Student: The target here is the NIPSNAP family containing protein from Bacteria, and its site poses a mixed problem. A pocket lined with aromatic rings wants something nonpolar, yet lysines, arginines and acids sit around it, and a nearby strand and loop offer backbone groups that want hydrogen-bond partners. How does one small helical binder satisfy all of that? These are the sequences.

Target: MYQLRIYKVNPEKREAFHDRFKNHAMRIMQKYEFSMVAMWESFTEHDLEFIYILDWPDIETMKIQWEAFLADQEWIDIKKKMDLDIGEPVLQVTDRILNPIEYSPISTIQVP

Starting binder: MDEIYEKILRLLDEYSSYAPEFARKLREAVELARSVGSEEAYEYVKEAEREFENNVGSMTPEQVREFIRKFLNKLQRMMSP

Predicted starting complex, target first:
């Protein structure tokens, strides 16, 4: 099963968001065995969006590993410091479960 | 169990019909925040519970729905990478 995440990101904090994600979030996610499929950035007339897909074996594993990630003290400290220094760059989160569709050109995604 | 989380979960059950599209997700986000044990999430949930309980009697259904939406959004932002 796949988890779609869409963040609306404050454009004035774009660089700080990407620095946090690439230098800290990715590494800590790997610690808790998150399987990152892909990441994209999208600019619309009104919004800067950061979009990523995670691959999970099941919903129970997803819940357990998200709990572990969010409870990680290093991650907590990083989020707190950025919020104090410049404010949280993520303005809105969309989270959806995606199920593969058989007739899709890519019905399952291989993670390198 | 923390009494604030139990109180807000009971309030969400009571008012869930005002924002059915957000209520389930908010319950899940509140339960996740409780399981994680984050001090920041706890303080926010405590403040949100107090604000909601104090004002809900004077809110329109649309205002209740908007409160629930904003509460969900804030928790999700606190619990994002």
């Amino acid at each position: 099963m796949y988890q779609l995440r869409i963040y609306k990101v404050n454009p004035e904090k774009r660089e700080a968001f990407h620095d946090r994600f690439k230098n800290h979030a990715m590494r800590i996610m790997q610690k808790y065995e998150f399987s990152m499929v892909a990441m994209w950035e999208s600019f619309t007339e009104h919004d800067l969006e950061f979009i990523y897909i995670l691959d999970w074996p099941d919903i129970e594993t997803m819940k357990i590993q998200w709990e572990a990630f969010l409870a990680d003290q290093e991650w907590i400290d990083i989020k707190k410091k950025m919020d104090l220094d410049i404010g949280e760059p993520v303005l809105q989160v969309t989270d959806r479960i995606l199920n593969p569709i058989e007739y899709s050109p890519i019905s399952t995604i291989q993670v390198p | 169990m923390d009494e604030i989380y139990e109180k807000i979960l009971r309030l969400l059950d009571e008012y869930s019909s005002y924002a059915p599209e957000f209520a389930r997700k908010l319950r899940e986000a509140v339960e996740l925040a409780r399981s994680v044990g984050s001090e920041e999430a706890y303080e926010y949930v405590k403040e949100a519970e107090r604000e909601f309980e104090n004002n809900v009697g004077s809110m329109t259904p649309e205002q209740v729905r908007e409160f629930i939406r904003k509460f969900l959004n804030k928790l999700q932002r606190m619990m994002s990478p």

Tutor: We can take substitutions one at a time and ask what each does to the contacts. Keep in mind that structures and rankings alike are computed: a structure prediction model's interface score stands in for each change's effect, and nothing is measured at the bench. The starting design is our first parent.

Student: Begin with L32A plus E40P. What do the old residues do?

Tutor: The binder's L32, on helix 2, packs on the target's E67 and L70. The binder's E40, on helix 3, sits near the target's D83, two negative charges close together. The variant ranks worse, so the parent stays. The model gives no reliable placement for either new residue. Alanine offers L70 less nonpolar surface, which may contribute, but the pair can't be separated.

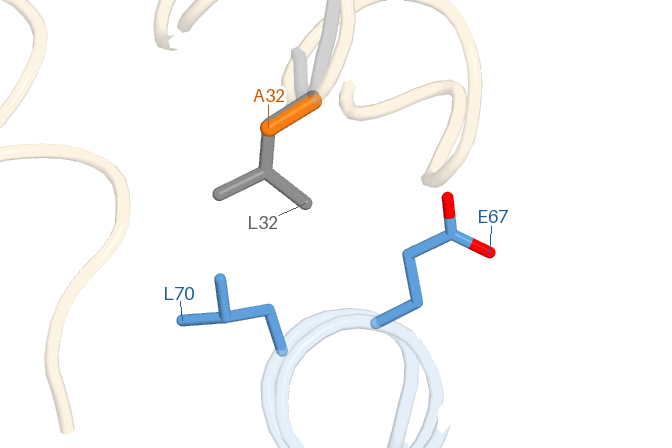
L32A laid onto the earlier design's pose, with the old side chain gray, the new one orange and the target's E67 and L70 blue. In every panel, a dashed line is a polar contact in that particular model; the description keeps to bonds found in a majority of the models.

Student: Next, L32M plus R77G. L32 we know; what about R77?

Tutor: R77 is on the binder's helix 4. Its side chain hydrogen-bonds to the backbone of the target's V90 and packs on L91, while its own backbone bonds to K79. This variant ranks worse, and the parent is kept. Its new contacts can't be read with confidence. Glycine has no side chain to reach V90, a likely loss, though L32M may share the blame.

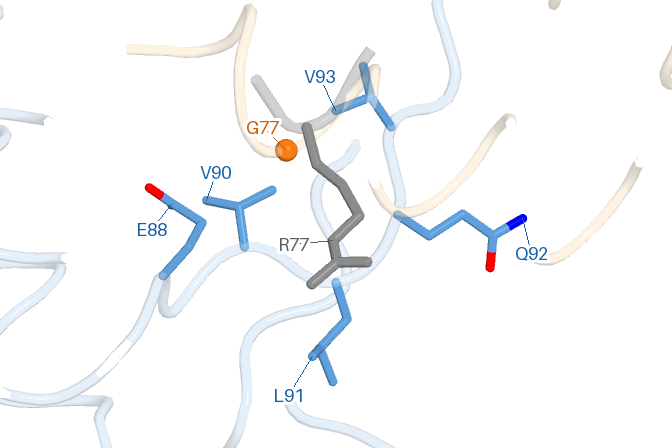
R77G, shown with the target's E88, V90, L91, Q92 and V93.

Student: Now V36T alone. Where is V36?

Tutor: On the binder's helix 2, packing on the target's E67, L70 and A71. The variant ranks worse, so V36 stays in the parent. The position of T36 is uncertain. Threonine is close to valine in size but carries a hydroxyl, so the probable cost is polarity against a largely nonpolar patch.

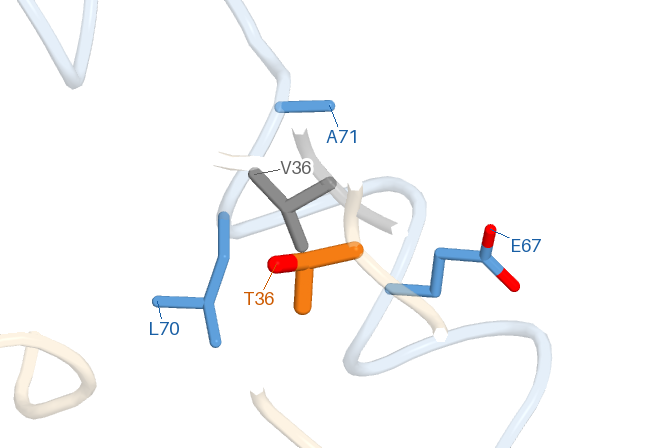
V36T, with the target's E67, L70 and A71.

Student: What about E40D, which shortens the acid facing D83?

Tutor: The old glutamate holds its negative charge close to that target aspartate. The variant ranks better and becomes the new parent. D40 makes no lasting contact with the target, and elsewhere the binder's S35 loses its hydrogen bond to E67. A plausible reason is that the shorter acid eases the repulsion with D83.

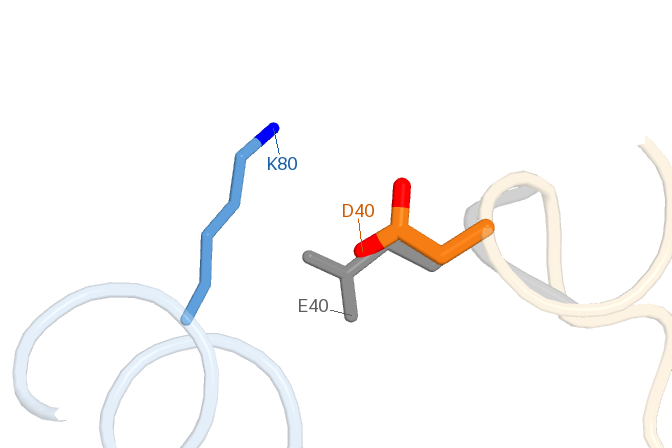
E40D, with the target's K80.

Student: From that parent, S80E. Could an acid suit the lysine there?

Tutor: It's a fair guess to test. The binder's S80, in the loop after helix 4, packs on the target's Y7 and bonds to K79 through both backbone and side chain. The variant ranks far worse, and S80 is retained. E80 has no dependable pose. The larger, charged side chain may simply not fit where a small serine does, whatever its attraction to lysine.

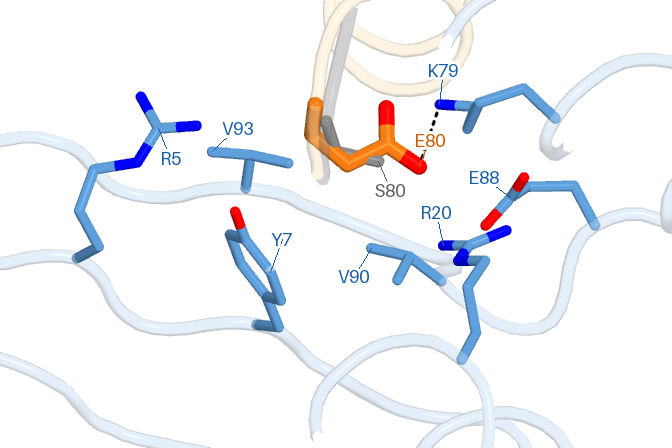
S80E, with the target's R5, Y7, R20, K79, E88, V90 and V93.

Student: Then R77K, which keeps the positive charge?

Tutor: The parent's R77 still bonds to V90's backbone, packs on L91 and uses its own backbone to reach K79. The variant ranks worse, so arginine remains. K77 keeps the backbone bond to K79 and packs on V90 and L91, but the side chain's bond to V90's backbone is gone. That loss is the likely cost, and it suggests charge alone isn't enough.

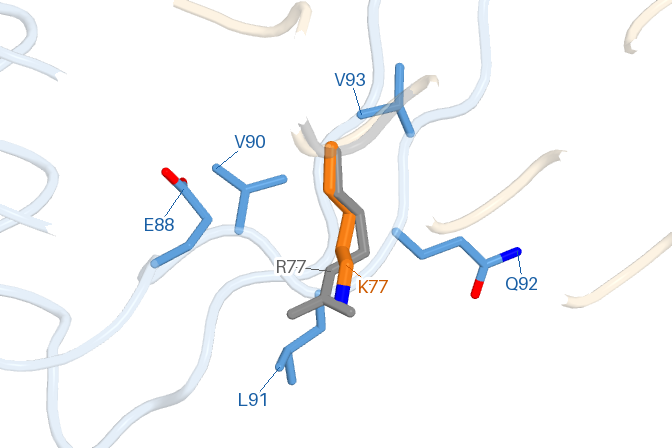
R77K, with the target's E88, V90, L91, Q92 and V93.

Student: M79R is next. What does M79 touch?

Tutor: It is on helix 4 of the binder and packs on the target's L70. The variant ranks far worse, and the parent doesn't change. R79 can't be placed with confidence. A full charge is probably a poor partner for leucine.

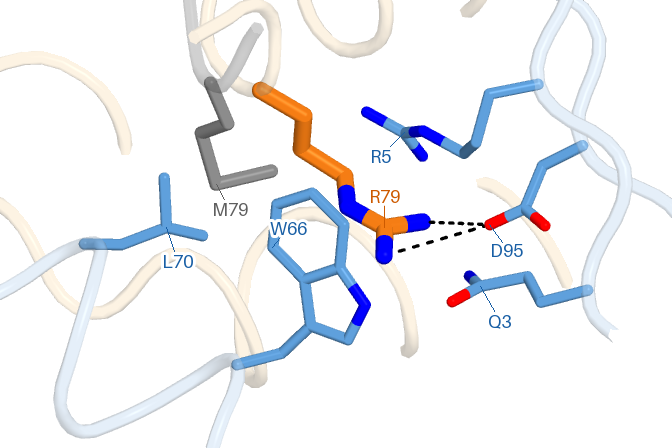
M79R, with the target's Q3, R5, W66, L70 and D95.

Student: And N73L, adding a greasy side chain against L91 and V93?

Tutor: In this parent the binder's N73, on helix 4, makes only light contact with the target's L91, Q92 and V93. The variant ranks far worse, so asparagine stays. No trustworthy contacts emerge for L73. Leucine's side chain can't hydrogen-bond, as N73 does to L91's backbone in the starting design, and that may matter here.

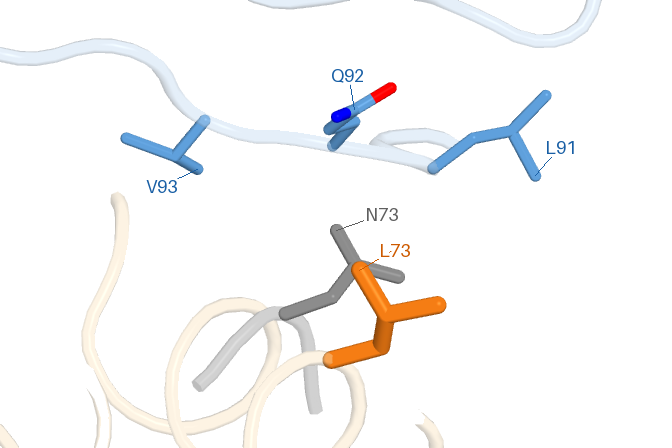
N73L, with the target's L91, Q92 and V93.

Student: P81W puts a big ring by the aromatic pocket. What does the proline do there?

Tutor: P81, in the binder's final loop, packs on the target's F21, M29, W66, F69 and W75, and its backbone bonds to R20. The variant ranks far worse, and P81 is kept. W81's pose is unresolved. Tryptophan is much larger than proline, so the pocket may lack room for it.

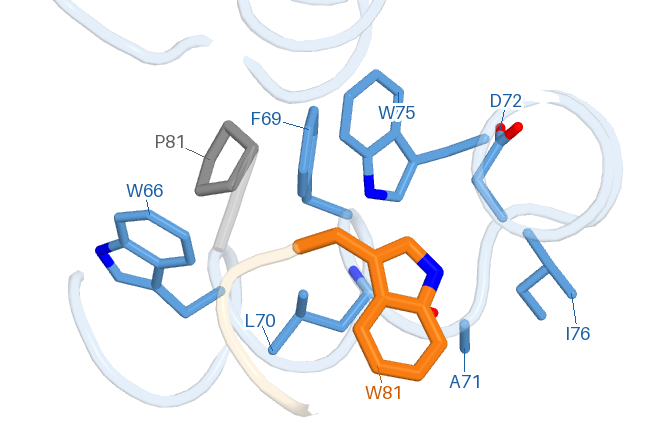
P81W laid onto the earlier design's pose, with the target's W66, F69, L70, A71, D72, W75 and I76.

Student: Consider V36T again, now joined by S80N.

Tutor: In the current parent V36 packs on the target's L70 and A71, while S80 touches Y7 and bonds twice to K79. The variant ranks far worse, and the parent holds. Neither new residue is placed reliably. T36 again brings polarity to a nonpolar patch, and asparagine is bulkier than serine, but the share due to each is unknown.

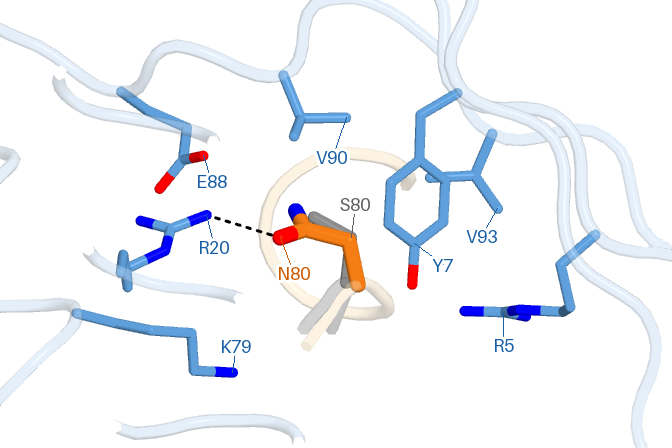
S80N, with the target's R5, Y7, R20, K79, E88, V90 and V93.

Student: Q76R plus R77L moves the arginine along by one. What does Q76 do?

Tutor: The binder's Q76, on helix 4, packs on the target's V93, beside R77 with its bonds to V90 and K79. The variant ranks far worse, so both old residues remain. The new contacts are too uncertain to describe. L77 can't make a side-chain hydrogen bond to V90's backbone, a probable part of the loss, but Q76R isn't tested alone.

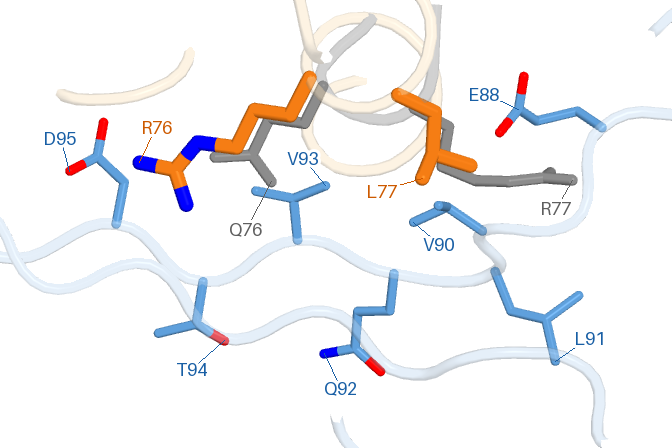
Q76R and R77L, with the target's E88, V90, L91, Q92, V93, T94 and D95.

Student: Back to the pocket with P81K?

Tutor: The proline there still fills the space among F21, M29, W66, F69 and W75, with its backbone bonded to R20. The variant ranks far worse, leaving the parent as it was. K81 has no clear pose. Lysine would bring a positive charge to an aromatic pocket that already has R20 beside it, which is a likely handicap.

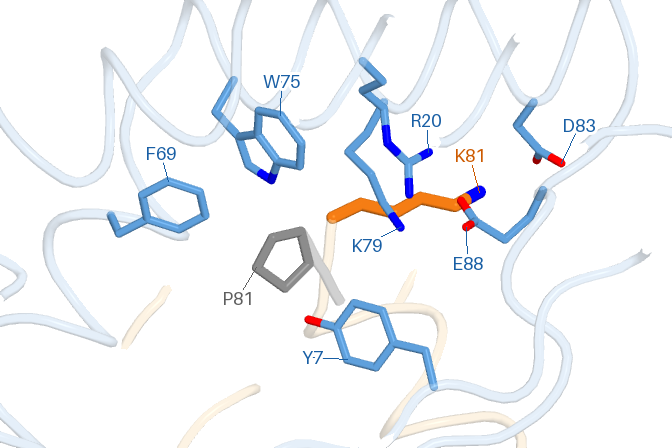
P81K laid onto the earlier design's pose, with the target's Y7, R20, F69, W75, K79, D83 and E88.

Student: V36S: smaller than valine, and polar.

Tutor: The valine it replaces packs on the target's L70 and A71. The variant ranks far worse, and V36 stays. The model is unsure where S36 goes. Serine gives up nonpolar surface and adds a hydroxyl, and both probably hurt here.

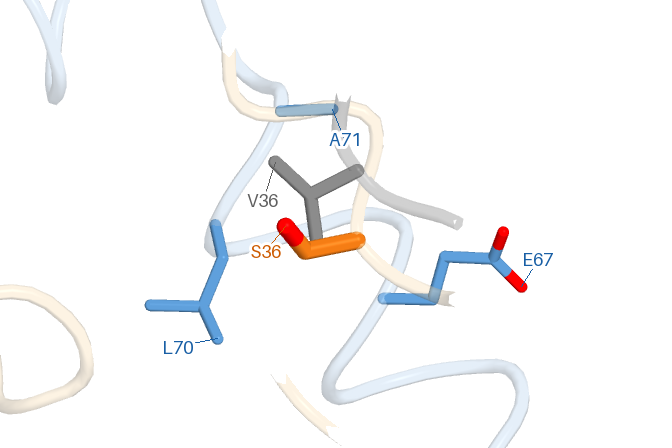
V36S, with the target's E67, L70 and A71.

Student: So try the other direction, V36F, nonpolar and larger.

Tutor: The same contacts with L70 and A71 are at stake. The variant ranks far worse, and the parent is unchanged. F36 isn't confidently posed either. Being nonpolar isn't sufficient, then; the ring may be too bulky for this spot.

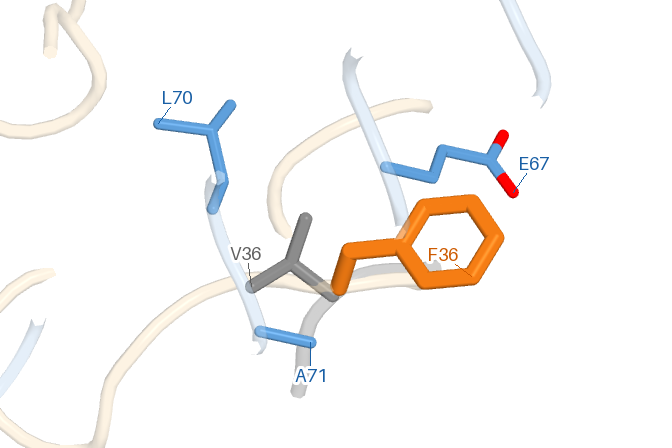
V36F laid onto the earlier design's pose, with the target's E67, L70 and A71.

Student: M79Q next: polar like arginine, but uncharged.

Tutor: The parent's M79 packs on the target's L70. The variant ranks far better and becomes the new parent. Q79 still packs on L70, and S80 now packs on V90 as well. An uncharged side chain of similar length seems able to keep the old contact, though these small changes don't account for so large a gain.

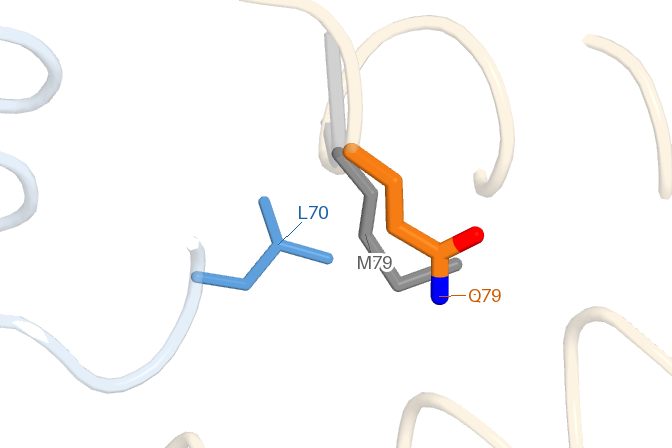
M79Q, with the target's L70.

Student: Now M1R plus A41Y. Do those positions touch the target?

Tutor: Neither does so steadily. M1 is in the binder's opening loop and A41 is on helix 3. The variant ranks better and is the new parent. R1 still makes no steady contact, while Y41 just grazes the target's L70. Tyrosine's added surface might help, but the contacts explain little and the two substitutions aren't separated.

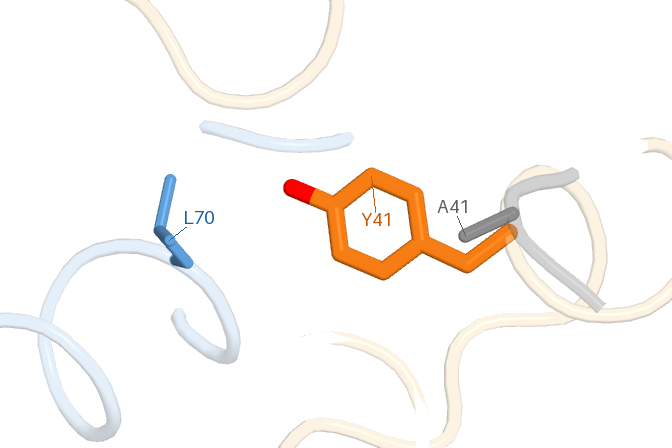
A41Y, with the target's L70.

Student: Q79N shortens the new glutamine by one carbon. Does that matter?

Tutor: Q79 packs on the target's L70. The variant ranks far worse, so glutamine stays. N79 also packs on L70, so the contact list doesn't show why. The shorter reach is one possible reason.

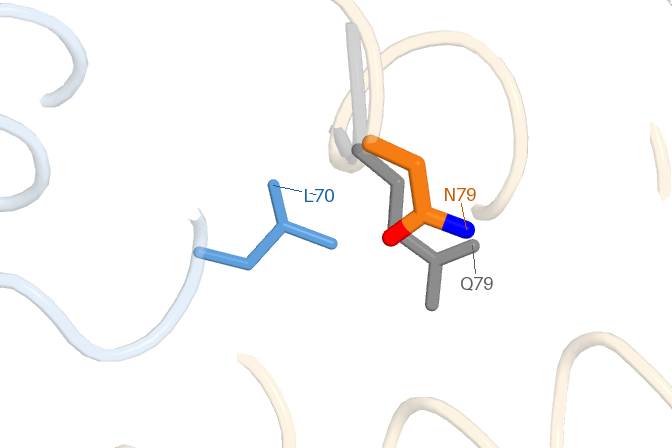
Q79N, with the target's L70.

Student: And K25Y plus S80M?

Tutor: The binder's K25, on helix 2, hydrogen-bonds through its side chain to the backbone of the target's D95. S80 packs on Y7 and V90, and its backbone bonds to K79. The variant ranks worse, and the parent is retained. Y25 has no steady contact. M80 packs on Y7, E88 and V90, with its backbone now bonded to W75. Bonds appear from N73 to L91's backbone, and from the backbones of M78 to K79 and Q79 to R5. In exchange, P81 loses its backbone bond to R20 and its packing on W75. Losing the K25 bond and disturbing P81 may outweigh the gains, but the pair can't be split.

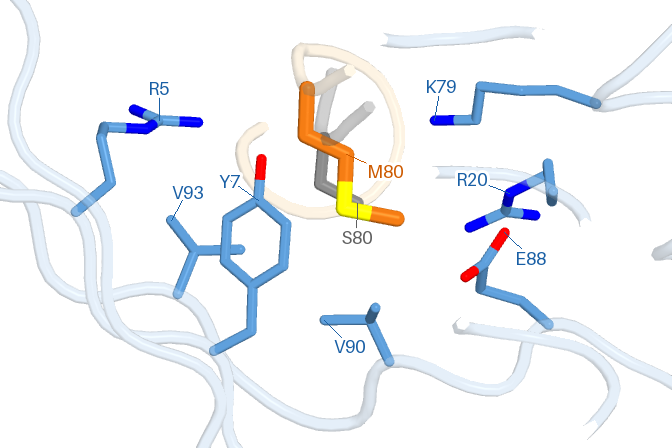
S80M, with the target's R5, Y7, R20, K79, E88, V90 and V93.

Student: What about L32F plus Q76D?

Tutor: L32 packs on the target's E67 and L70, and Q76 on V93. The variant ranks far worse, so the parent stands. F32 packs on W66 as well as E67 and L70, and D76 still packs on V93. S35 trades its packing on E67 for a hydrogen bond to it, and N73 bonds to L91's backbone. On contacts alone this looks no poorer, so they don't explain the drop, nor show which substitution causes it.

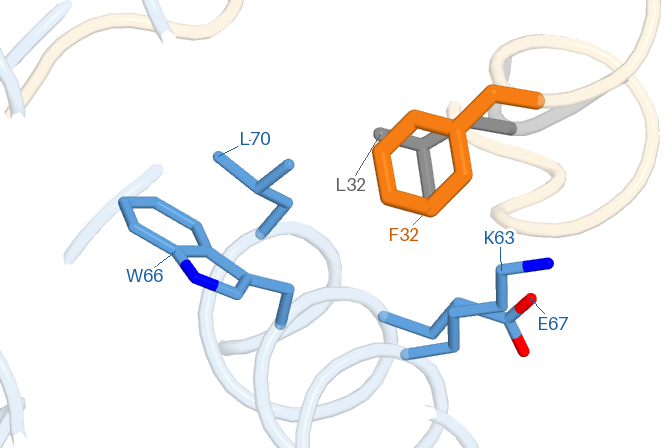
L32F, with the target's K63, W66, E67 and L70.

Student: Which design is the overall best, then?

Tutor: The parent we still hold, which carries E40D, M79Q, M1R and A41Y. It ranks far better than the starting design, and its interface is predicted with confidence, though whether it binds is unknown.

Final binder: RDEIYEKILRLLDEYSSYAPEFARKLREAVELARSVGSEDYYEYVKEAEREFENNVGSMTPEQVREFIRKFLNKLQRMQSP

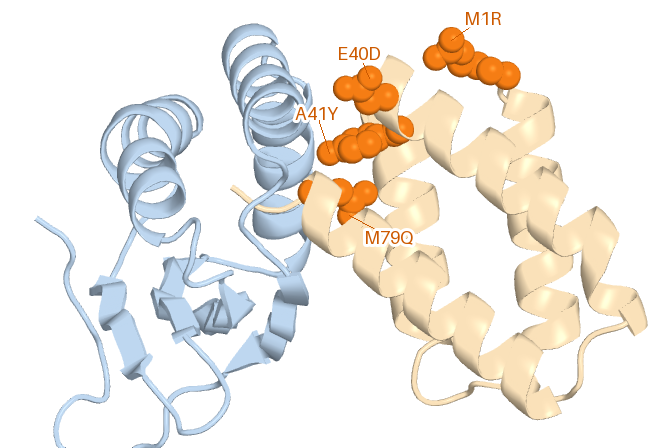
The whole final complex, target pale blue and binder pale orange, with the side chains that differ from the start as orange spheres.

Student: What does this target want from a binder?

Tutor: The predictions favor a compact proline at P81, within the aromatic pocket of F21, M29, W66, F69 and W75; both a large ring and a charged chain rank far worse there. At V36, facing L70 and A71, they favor a mid-sized nonpolar side chain: threonine, serine and phenylalanine all lose. At R77, they favor arginine, whose side chain reaches V90's backbone; lysine alone ranks worse, and glycine and leucine fail in company.

At position 79, against L70, they favor glutamine over methionine, arginine or asparagine, so avoid charge there and be wary of shortening. At S80, near Y7 and K79, keep it small: glutamate alone ranks far worse, while asparagine and methionine are tested only in pairs. N73 is better left polar than made leucine. Near D83, the shorter acid at position 40 is favored over glutamate.

Hold the rest more loosely. L32 against E67 and L70, Q76 against V93, and K25 at D95's backbone all look useful, but their replacements come only in combinations. The gain from M1R plus A41Y belongs to the pair.